The target is toxin FitB from Neisseria gonorrhoeae.

Target sequence: MILLDTNVISEPLRPQPNERVVAWLDSLILEDVYLSAITVAELRLGVALLLNGKKKNVLHERLEQSILPLFAGRILPFDEPVAAIYAQIRSYAKTHGKEIAAADGYIAATAKQHSLTVATRDTGSFFAADVAVFNPWHD

Starting nanobody, numbered sequentially along the chain: QLQLVESGGGLVQAGGSMRLSCAASGSGSFYEYGWHRQAPGKQRELVAAISPARTNYDDSVKGRFTISRDNTKNTVYLQMNSLKVEDTAVYYCARGRIWTGVPDYWGQGTQVTVSS

The two are predicted to dock like this:
């Protein structure tokens, strides 16, 4: 059971995506793959910040009509139980001199609540959060 | 290696029906399959597409054409009803990653000719 970080799910949308990452994504079983609502927010914000035009319209349609509906029922909310885990994760990391950025903390807390492995390019925050992590660029 | 093999084309009278088949080798959850067509002197255009997320159709074929997939046979179908002379074209099966929506494999095509 895998929670995709923003950098993983966005990789195939880049002009020159890493083929190892795309092949790894292609190998996943859809029903085992989750997104955080925070990741969905980041994806939507990324599209919303694009200049108006054809590129923005194409990416918006791709995201909303072809990608996000794949994850219907597997987009996990940031709710009150997850918020408690968020505080535990960030306080523990800070106490051990390993600050975790807020966005990574939200994703790590979601993964911990649901016993998911985080797939991400940037593993450091998730190690610091004591969350199972996989880097599809290298691992 | 992925291969896409179309069949089922031919000659049909206007108002008739025809089913195209596309046998695909390979599997996976993150692919979109589509039927495209190219009429003489025109650019190739999307007719219908299917993925786990959705089906979609060009406006000119909505209500007349139905795309479907049989996962046990790895076969994509295009059921074409109420055919019009304007539907005359070479029909191509295509596959692409759902992430990009850009086809990366094409079949050889099958001719559909609708006579009045």
């Amino acid at each position: 059971m895998i929670l995709l970080d923003t950098n993983v799910i966005s990789e195939p949308l880049r002009p020159q995506p890493n083929e190892r990452v795309v092949a790894w994504l292609d190998s996943l079983i859809l029903e085992d793959v989750y997104l955080s609502a925070i990741t969905v927010a980041e994806l939507r914000l990324g599209v919303a910040l694009l200049l108006n035009g054809k590129k923005k319209n194409v990416l918006h349609e791709r995201l909303e009509q072809s990608i996000l509906p794949l994850f219907a029922g597997r987009i996990l909310p940031f709710d009150e139980p997850v918020a408690a885990i968020y505080a535990q994760i960030r306080s523990y990391a800070k106490t051990h001199g390993k600050e975790i950025a807020a966005a990574d903390g939200y994703i790590a807390a979601t993964a911990k609540q649901h016993s998911l492995t985080v797939a991400t390019r940037d593993t450091g925050s998730f190690f610091a959060a004591d969350v199972a992590v996989f880097n599809p660029w290298h691992d | 290696q992925l291969q896409l093999v179309e069949s089922g084309g031919g000659l049909v009278q206007a108002g008739g029906s025809m089913r195209l088949s596309c046998a695909a080798s390979g599997s996976g959850s993150f692919y979109e399959y589509g039927w495209h067509r190219q009429a003489p002197g025109k650019q190739r255009e999307l007719v219908a597409a299917i993925s786990p997320a959705r089906t979609n159709y060009d406006d000119s074929v909505k209500g007349r054409f139905t795309i479907s997939r049989d996962n046990t046979k790895n076969t994509v179908y295009l059921q074409m009803n109420s055919l019009k002379v304007e539907d005359t074209a070479v029909y191509y099966c295509a596959r692409g990653r759902i992430w990009t929506g850009v086809p990366d494999y094409w079949g050889q095509g099958t001719q559909v000719t609708v006579s009045s």

All structures and effects on binding described here come from computation, not from experiments.

The first mutant is p.Arg54Gly in the binder's CDR2, where the arginine lies against FitB Gln65, hydrogen bonds to its Ser66 and sits near its like-charged Arg62. The result is a probable loss in predicted binding, so the starting design remains the reference. Glycine makes no lasting contact, and binder Phe30 leaves FitB Leu70. Relieving the repulsion may not make up for losing the side chain.

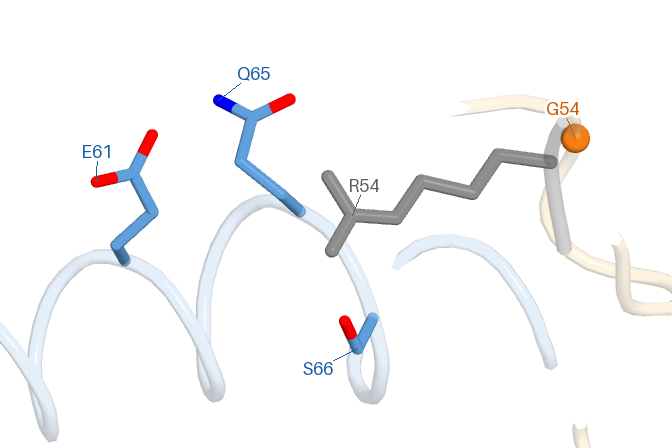
p.Arg54Gly near FitB Glu61, Gln65 and Ser66, with the old side chain gray, the new residue orange and target residues blue. Only one of the repeated predictions is pictured each time, with dashes for its possible hydrogen bonds; the text goes by what most predictions agree on, which may be fewer bonds.

Next, p.Phe30Leu is paired with p.Thr100Gly. Phe30 in CDR1 touches FitB Asp26, Leu28, Leu30 and Leu70, while Thr100 in CDR3 grazes FitB Pro12 and Arg62. Computed binding goes down sharply. No reliable pose emerges, so contacts cannot explain the loss, and neither change can be singled out.

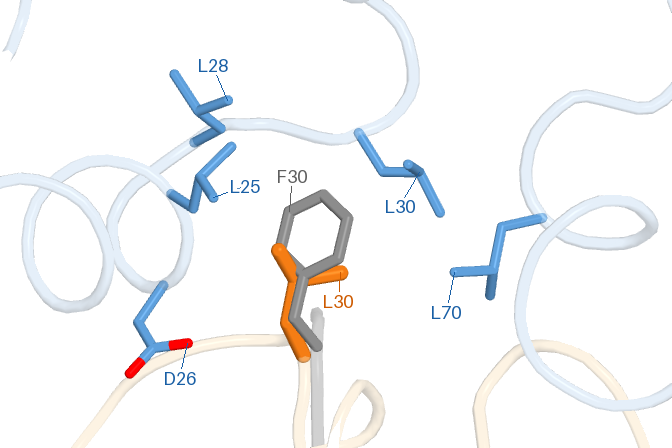
The binder's p.Phe30Leu beside FitB Asp26, Leu28, Leu30 and Leu70.

Another pair, p.Pro52Trp and p.Trp99Met, replaces a CDR2 proline resting on FitB Leu70 and a CDR3 tryptophan touching FitB Ile9, Pro12 and Ile67. This mutant is expected to be a weaker binder. Methionine keeps the tryptophan's partners, but Trp52 meets FitB Leu30 instead of Leu70, and its CDR2 neighbours lose packing against FitB Gln65 and Ser66. The added bulk may displace CDR2, though either change could be responsible.

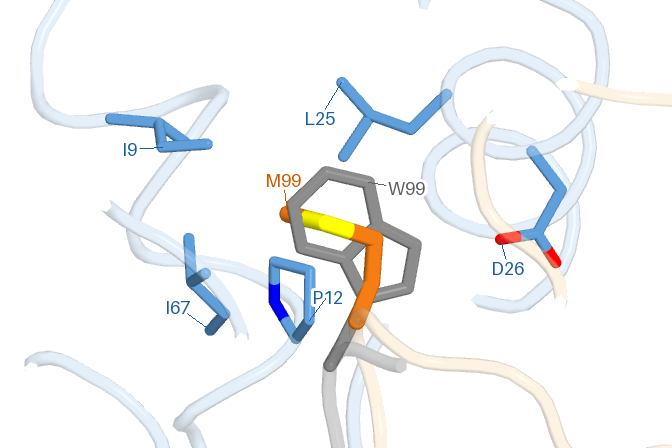
p.Trp99Met with FitB Ile9, Pro12 and Ile67.

With p.Arg54Asp, the binder arginine that touches FitB Gln65 and Ser66 gives way to the opposite charge. Computed binding is essentially unchanged, and the reference stays. Aspartate finds no steady partner, not even FitB Arg62, while binder Tyr31 gains a hydrogen bond to FitB Asp26. The arginine's contacts thus look dispensable, and glycine's probable cost may have more to do with flexibility.

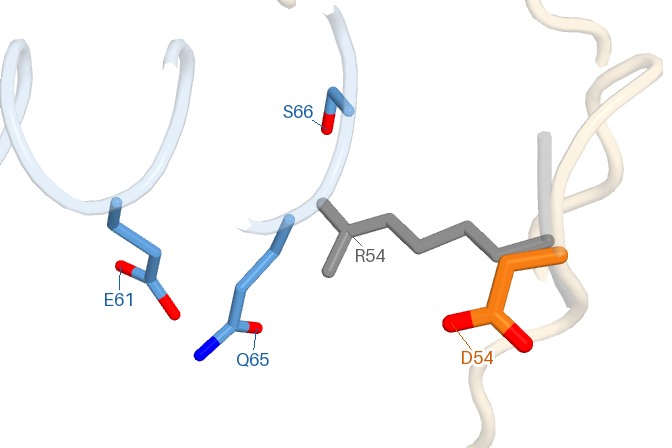
p.Arg54Asp near FitB Glu61, Gln65 and Ser66.

The change p.Trp99Phe shrinks the binder ring that lies against FitB Ile9, Pro12 and Ile67. It gives a slight predicted gain and becomes the reference. Phenylalanine keeps those partners, adds FitB Leu25 and makes a backbone hydrogen bond to FitB Arg62. Elsewhere, binder Ser29 bonds to the backbone of FitB Leu30, and binder Phe30 reaches FitB Phe71. The smaller ring may let the loops settle a little better in this pose.

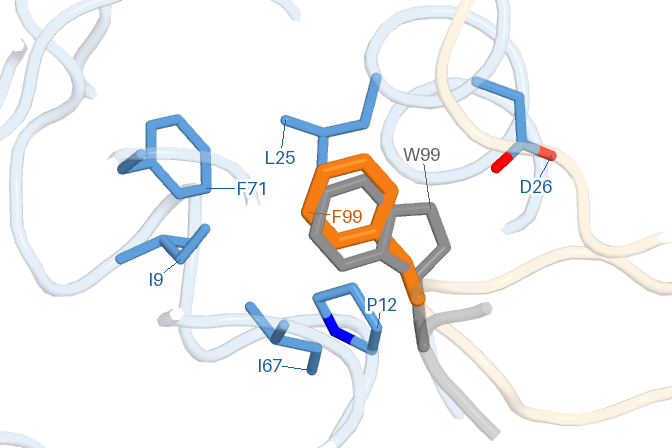
p.Trp99Phe among FitB Ile9, Pro12, Leu25 and Ile67.

In CDR1, p.Ser29Phe replaces the serine that touches FitB Leu30 and bonds to its backbone. This is predicted to diminish binding greatly. The new ring lies on FitB Leu28, Ile29 and Leu30, but the hydrogen bond is gone and binder Phe30 loses FitB Leu28 and Leu30. With Phe99 in place, the adjacent CDR1 rings seem to compete for one patch.

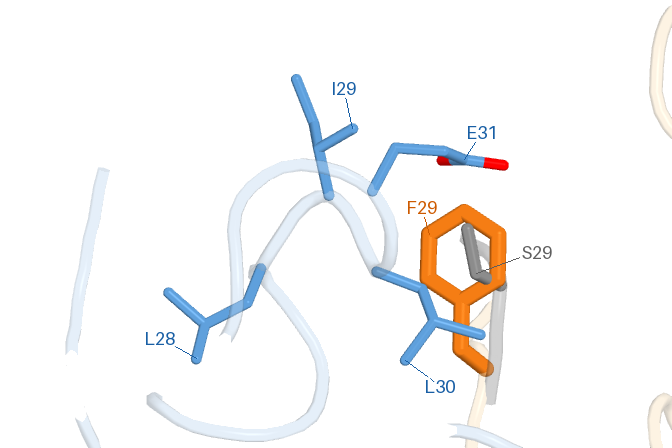
p.Ser29Phe beside FitB Leu28, Ile29 and Leu30.

The next mutant combines p.Ser51Thr and p.Phe99Trp. Ser51 in CDR2 has no stable contact, while binder Phe99 touches FitB Ile9, Pro12, Leu25 and Ile67. Predicted binding stays about level, and neither change is kept. Thr51 only brushes FitB Leu70, and Trp99 resumes its starting contacts. A new salt bridge from binder Glu32 to FitB Arg62 may offset contacts lost elsewhere.

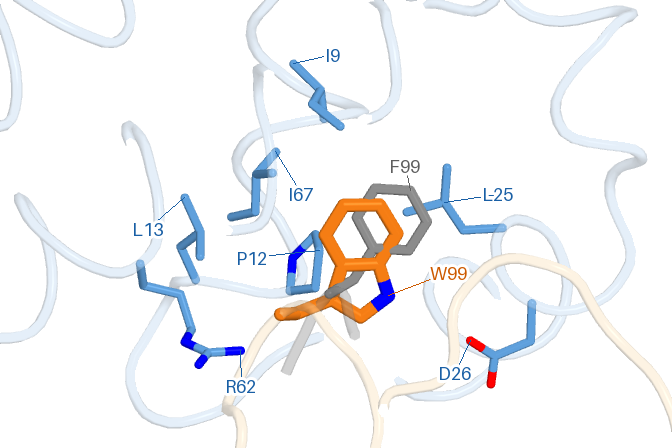
p.Phe99Trp with FitB Ile9, Pro12, Leu25 and Ile67.

In CDR3, p.Gly101Asp puts an acid in place of a glycine that skims FitB Arg62. The predicted loss is large. Aspartate forms no salt bridge with that arginine, while binder Arg97, Ile98 and Thr100 lose contact with FitB Glu19, Ser66 and Pro12, respectively. The loop's shape probably depends on glycine's small size or backbone freedom.

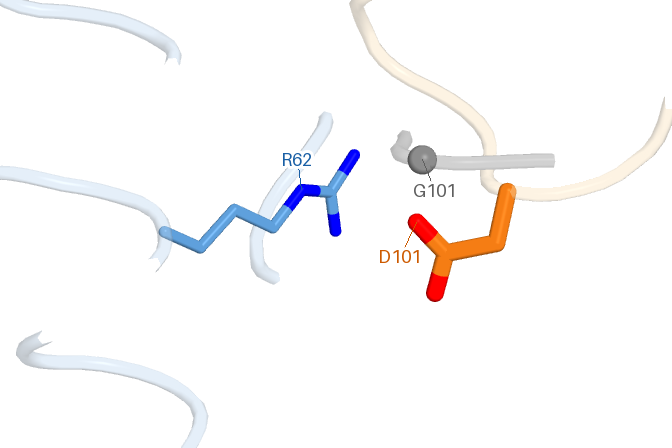
p.Gly101Asp near FitB Arg62.

Now p.Ser29Phe and p.Phe99Trp come together, replacing the binder serine on FitB Leu30 and the phenylalanine on FitB Ile9, Pro12, Leu25 and Ile67. Computed binding goes up, and this mutant becomes the reference. The pose shifts: Trp99 hydrogen bonds to the backbone of FitB Ile9 and nestles among its Ser10, Pro12, Leu13, Leu43, Leu63 and Ile67. Binder Phe29 takes over FitB Leu28 and Leu30, while binder Phe30 moves onto FitB Ile9, Leu25 and Ile67.

Phe29 fares badly alongside Phe99, and Trp99 offers no advantage alongside Ser29, so the changes appear to cooperate. The new pose plausibly gives each ring its own hydrophobic surface and makes use of the indole NH, a donor that phenylalanine lacks.

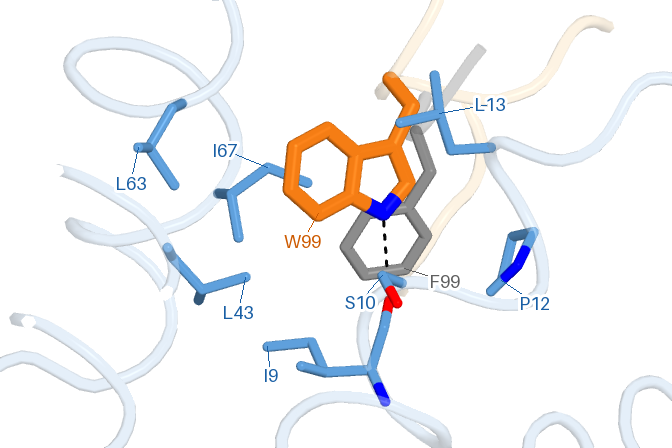
p.Phe99Trp among FitB Ile9, Leu13, Leu43 and Leu63, with the old binder laid onto the new pose.

The pair p.Phe29Ser and p.Thr100Ser removes the binder ring from FitB Leu28 and Leu30 and trims a threonine in light contact with FitB Leu13, Val58 and Arg62. A weaker binder is expected. Ser100 makes a backbone hydrogen bond to FitB Arg62, Ser29 touches only FitB Leu30, and binder Phe30 retreats to FitB Leu28 and Leu30. This suggests that Phe29 steers its neighbour, although the two changes are not separated here.

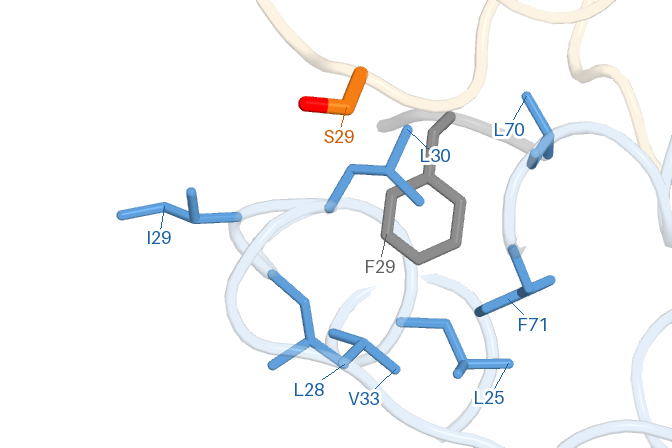
p.Phe29Ser beside FitB Leu28 and Leu30.

The change p.Glu32Asp shortens the CDR1 acid that forms a salt bridge with FitB Arg62. It is predicted to diminish binding severely. The complex cannot be placed with confidence, leaving no new contacts to inspect. One possibility is that the bridge needs glutamate's extra methylene for reach.

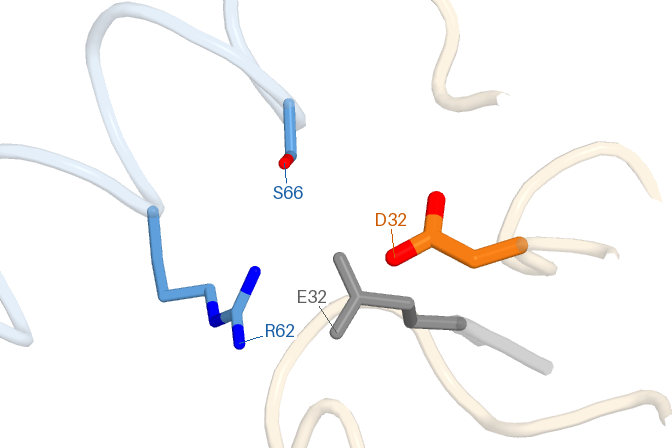
p.Glu32Asp near FitB Arg62 and Ser66.

In p.Arg97Asp, the CDR3 arginine now lying against FitB Pro12 and Pro17 becomes an acid. Computed binding drops steeply. Aspartate retains only FitB Pro12. Despite new backbone hydrogen bonds from CDR1, binder Phe30 loses FitB Ile67 and Leu70, and binder Tyr31 loses its bond to FitB Asp26. A short, negative side chain probably suits this area poorly, given that FitB Glu19 and Asp26 pair with the arginine in the starting pose.

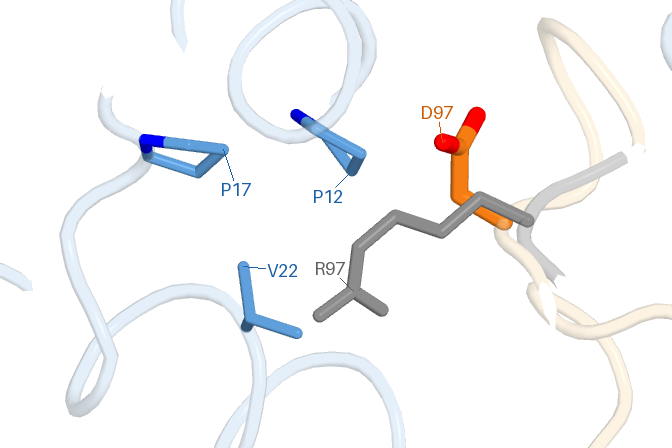
p.Arg97Asp with FitB Pro12, Pro17 and Val22.

Binder Tyr31 both leans on FitB Asp26 and hydrogen bonds to it, and p.Tyr31Val swaps it for a small branched residue. The outcome is a predicted loss. Valine hardly reaches that aspartate, and binder Phe30 leaves FitB Leu70 and Phe71. Binder Arg95 gains a salt bridge to FitB Asp26, but this apparently cannot replace tyrosine's ring and hydroxyl.

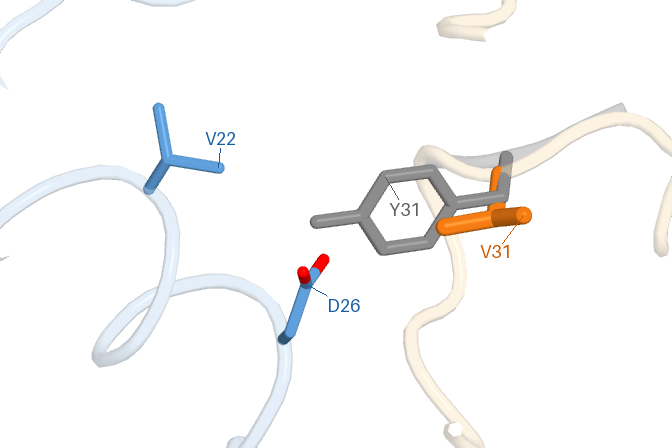
p.Tyr31Val near FitB Val22 and Asp26.

With p.Ile98Gln, an amide replaces the CDR3 isoleucine that touches FitB Ser66 and Ile67 and bonds through its backbone to FitB Arg62. This is expected to be a much weaker binder. Glutamine keeps the backbone bond but lies on FitB Leu70 instead, and binder Phe30 and Arg97 lose some packing. The likely problem is a polar group on a largely hydrophobic helix face, with no partner to repay the loss of water.

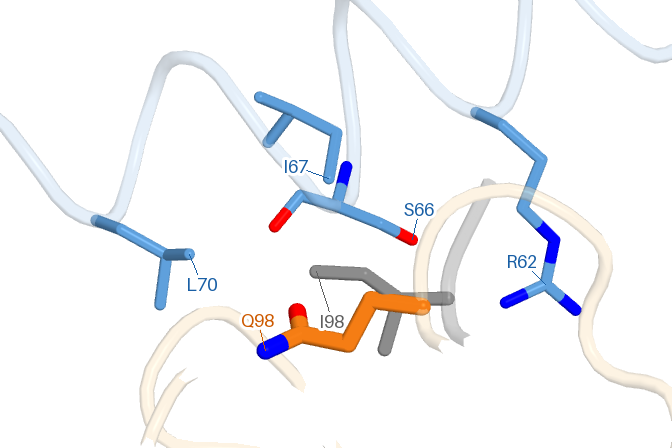
p.Ile98Gln with FitB Arg62, Ser66, Ile67 and Leu70.

The change p.Phe29Trp enlarges the binder ring on FitB Leu28 and Leu30. Computed binding goes down. Tryptophan reaches FitB Ile9, Leu30, Leu70 and Phe71 and bonds to the backbone of FitB Leu25, but binder Phe30 trades FitB Ile9, Ile67 and Leu70 for Pro12 and Val22. The larger ring seems to win its contacts at its neighbour's expense.

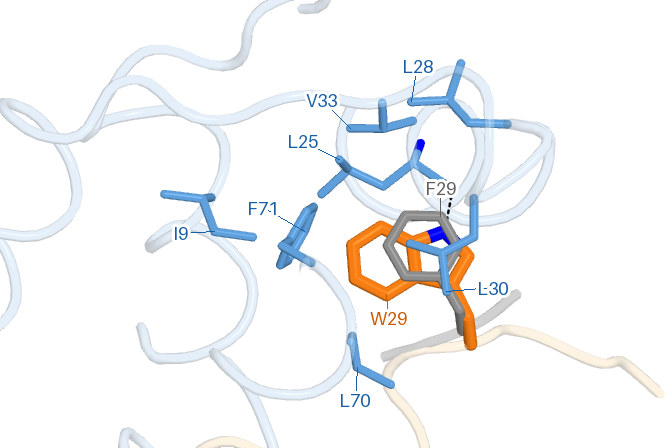
p.Phe29Trp among FitB Ile9, Leu25, Leu30, Leu70 and Phe71.

Next, p.Ile98Leu moves the branch point of the binder side chain resting on FitB Ser66 and Ile67. It is predicted to boost binding slightly and is carried forward as the reference. Leucine keeps those contacts and the backbone bond to FitB Arg62 while adding FitB Leu70. Its shape probably spans this helix face a little better.

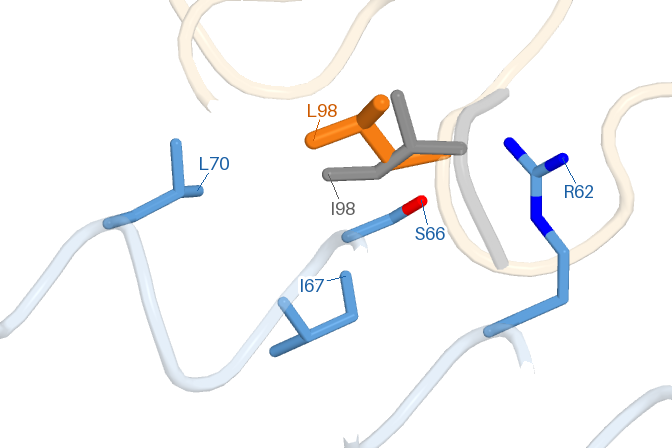
p.Ile98Leu with FitB Arg62, Ser66, Ile67 and Leu70.

Together, p.Phe29Ser and p.Trp99Phe replace the binder ring on FitB Leu28, Leu30 and Leu70 and the indole that bonds to FitB Ile9 and reaches its Leu43 and Leu63. A large predicted loss follows. Serine touches only FitB Leu30. Phenylalanine lies on FitB Ile9, Pro12, Leu13 and Ile67, without the hydrogen bond or the contacts to Ser10, Leu43 and Leu63. This fits the idea that Phe29 and Trp99 work as a pair, without showing which matters more.

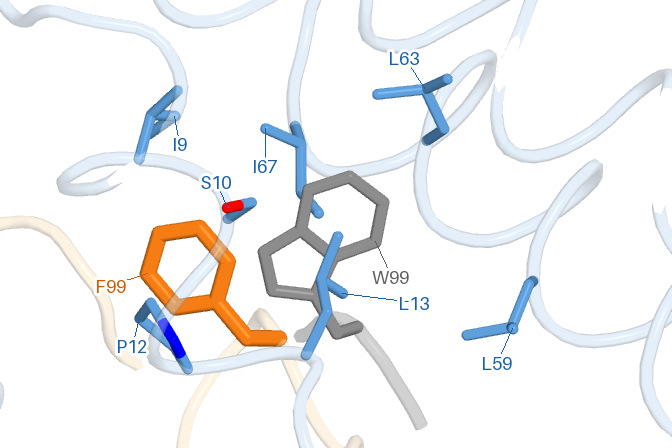
p.Trp99Phe among FitB Ile9, Pro12, Leu13 and Ile67.

On its own, p.Phe30Leu replaces the binder ring touching FitB Ile9, Leu25, Leu70 and Phe71. Computed binding hardly moves, so the reference stands. Leucine keeps only FitB Ile9, while binder Phe29 picks up FitB Val33. The contacts do not readily explain why losing this packing costs so little.

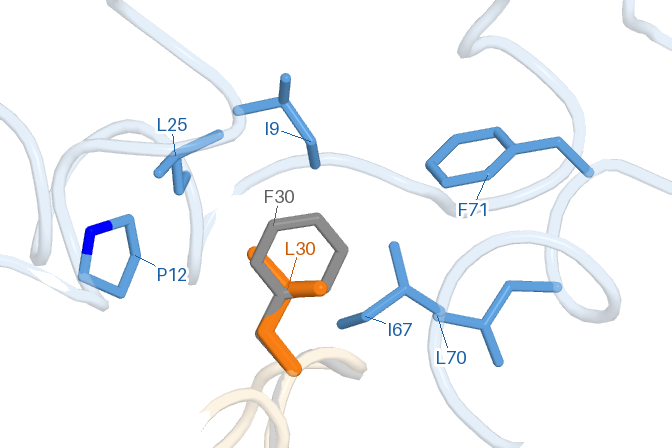
The binder's p.Phe30Leu with FitB Ile9, Leu25, Leu70 and Phe71.

The best design overall carries p.Ser29Phe and p.Ile98Leu, with the original tryptophan restored at position 99. Its interface is modelled with confidence, and it is expected to be a far stronger binder than the starting nanobody.

Final sequence: QLQLVESGGGLVQAGGSMRLSCAASGSGFFYEYGWHRQAPGKQRELVAAISPARTNYDDSVKGRFTISRDNTKNTVYLQMNSLKVEDTAVYYCARGRLWTGVPDYWGQGTQVTVSS

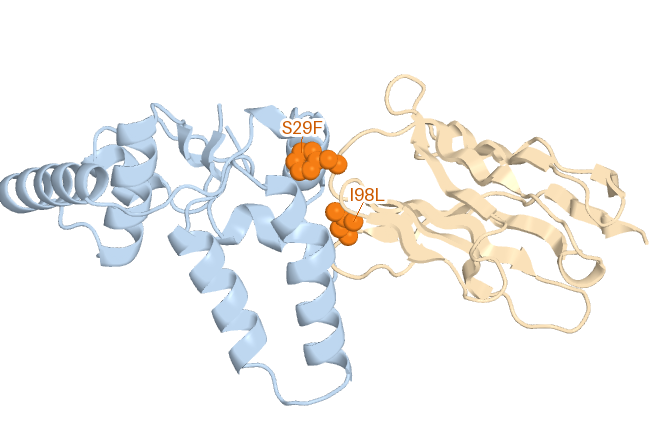
The whole final complex, with FitB pale blue, the binder pale orange and the binder's Phe29 and Leu98 side chains as orange spheres.

Against FitB, the predictions favor a hydrophobic core supplied by CDR1 and CDR3. It centres on binder Trp99, bonded to the backbone of FitB Ile9, in combination with Phe29 on FitB Leu28, Leu30 and Leu70. Binder position 98 does best with an aliphatic residue, leucine slightly ahead of isoleucine, and position 30 accepts phenylalanine or leucine in the final background. Around that core, the predictions favor keeping binder Glu32 for FitB Arg62, Tyr31 for FitB Asp26, Arg97 against FitB Pro12, and glycine at 101. Binder position 54 tolerates either arginine or aspartate, though probably not glycine.

The predictions argue against acids at binder positions 97 and 101, glutamine at 98, a shorter acid at 32, valine at 31 and tryptophan at 29. They also favor choosing positions 29 and 99 together, since Phe29 brings a predicted gain with Trp99 and a large predicted loss with Phe99.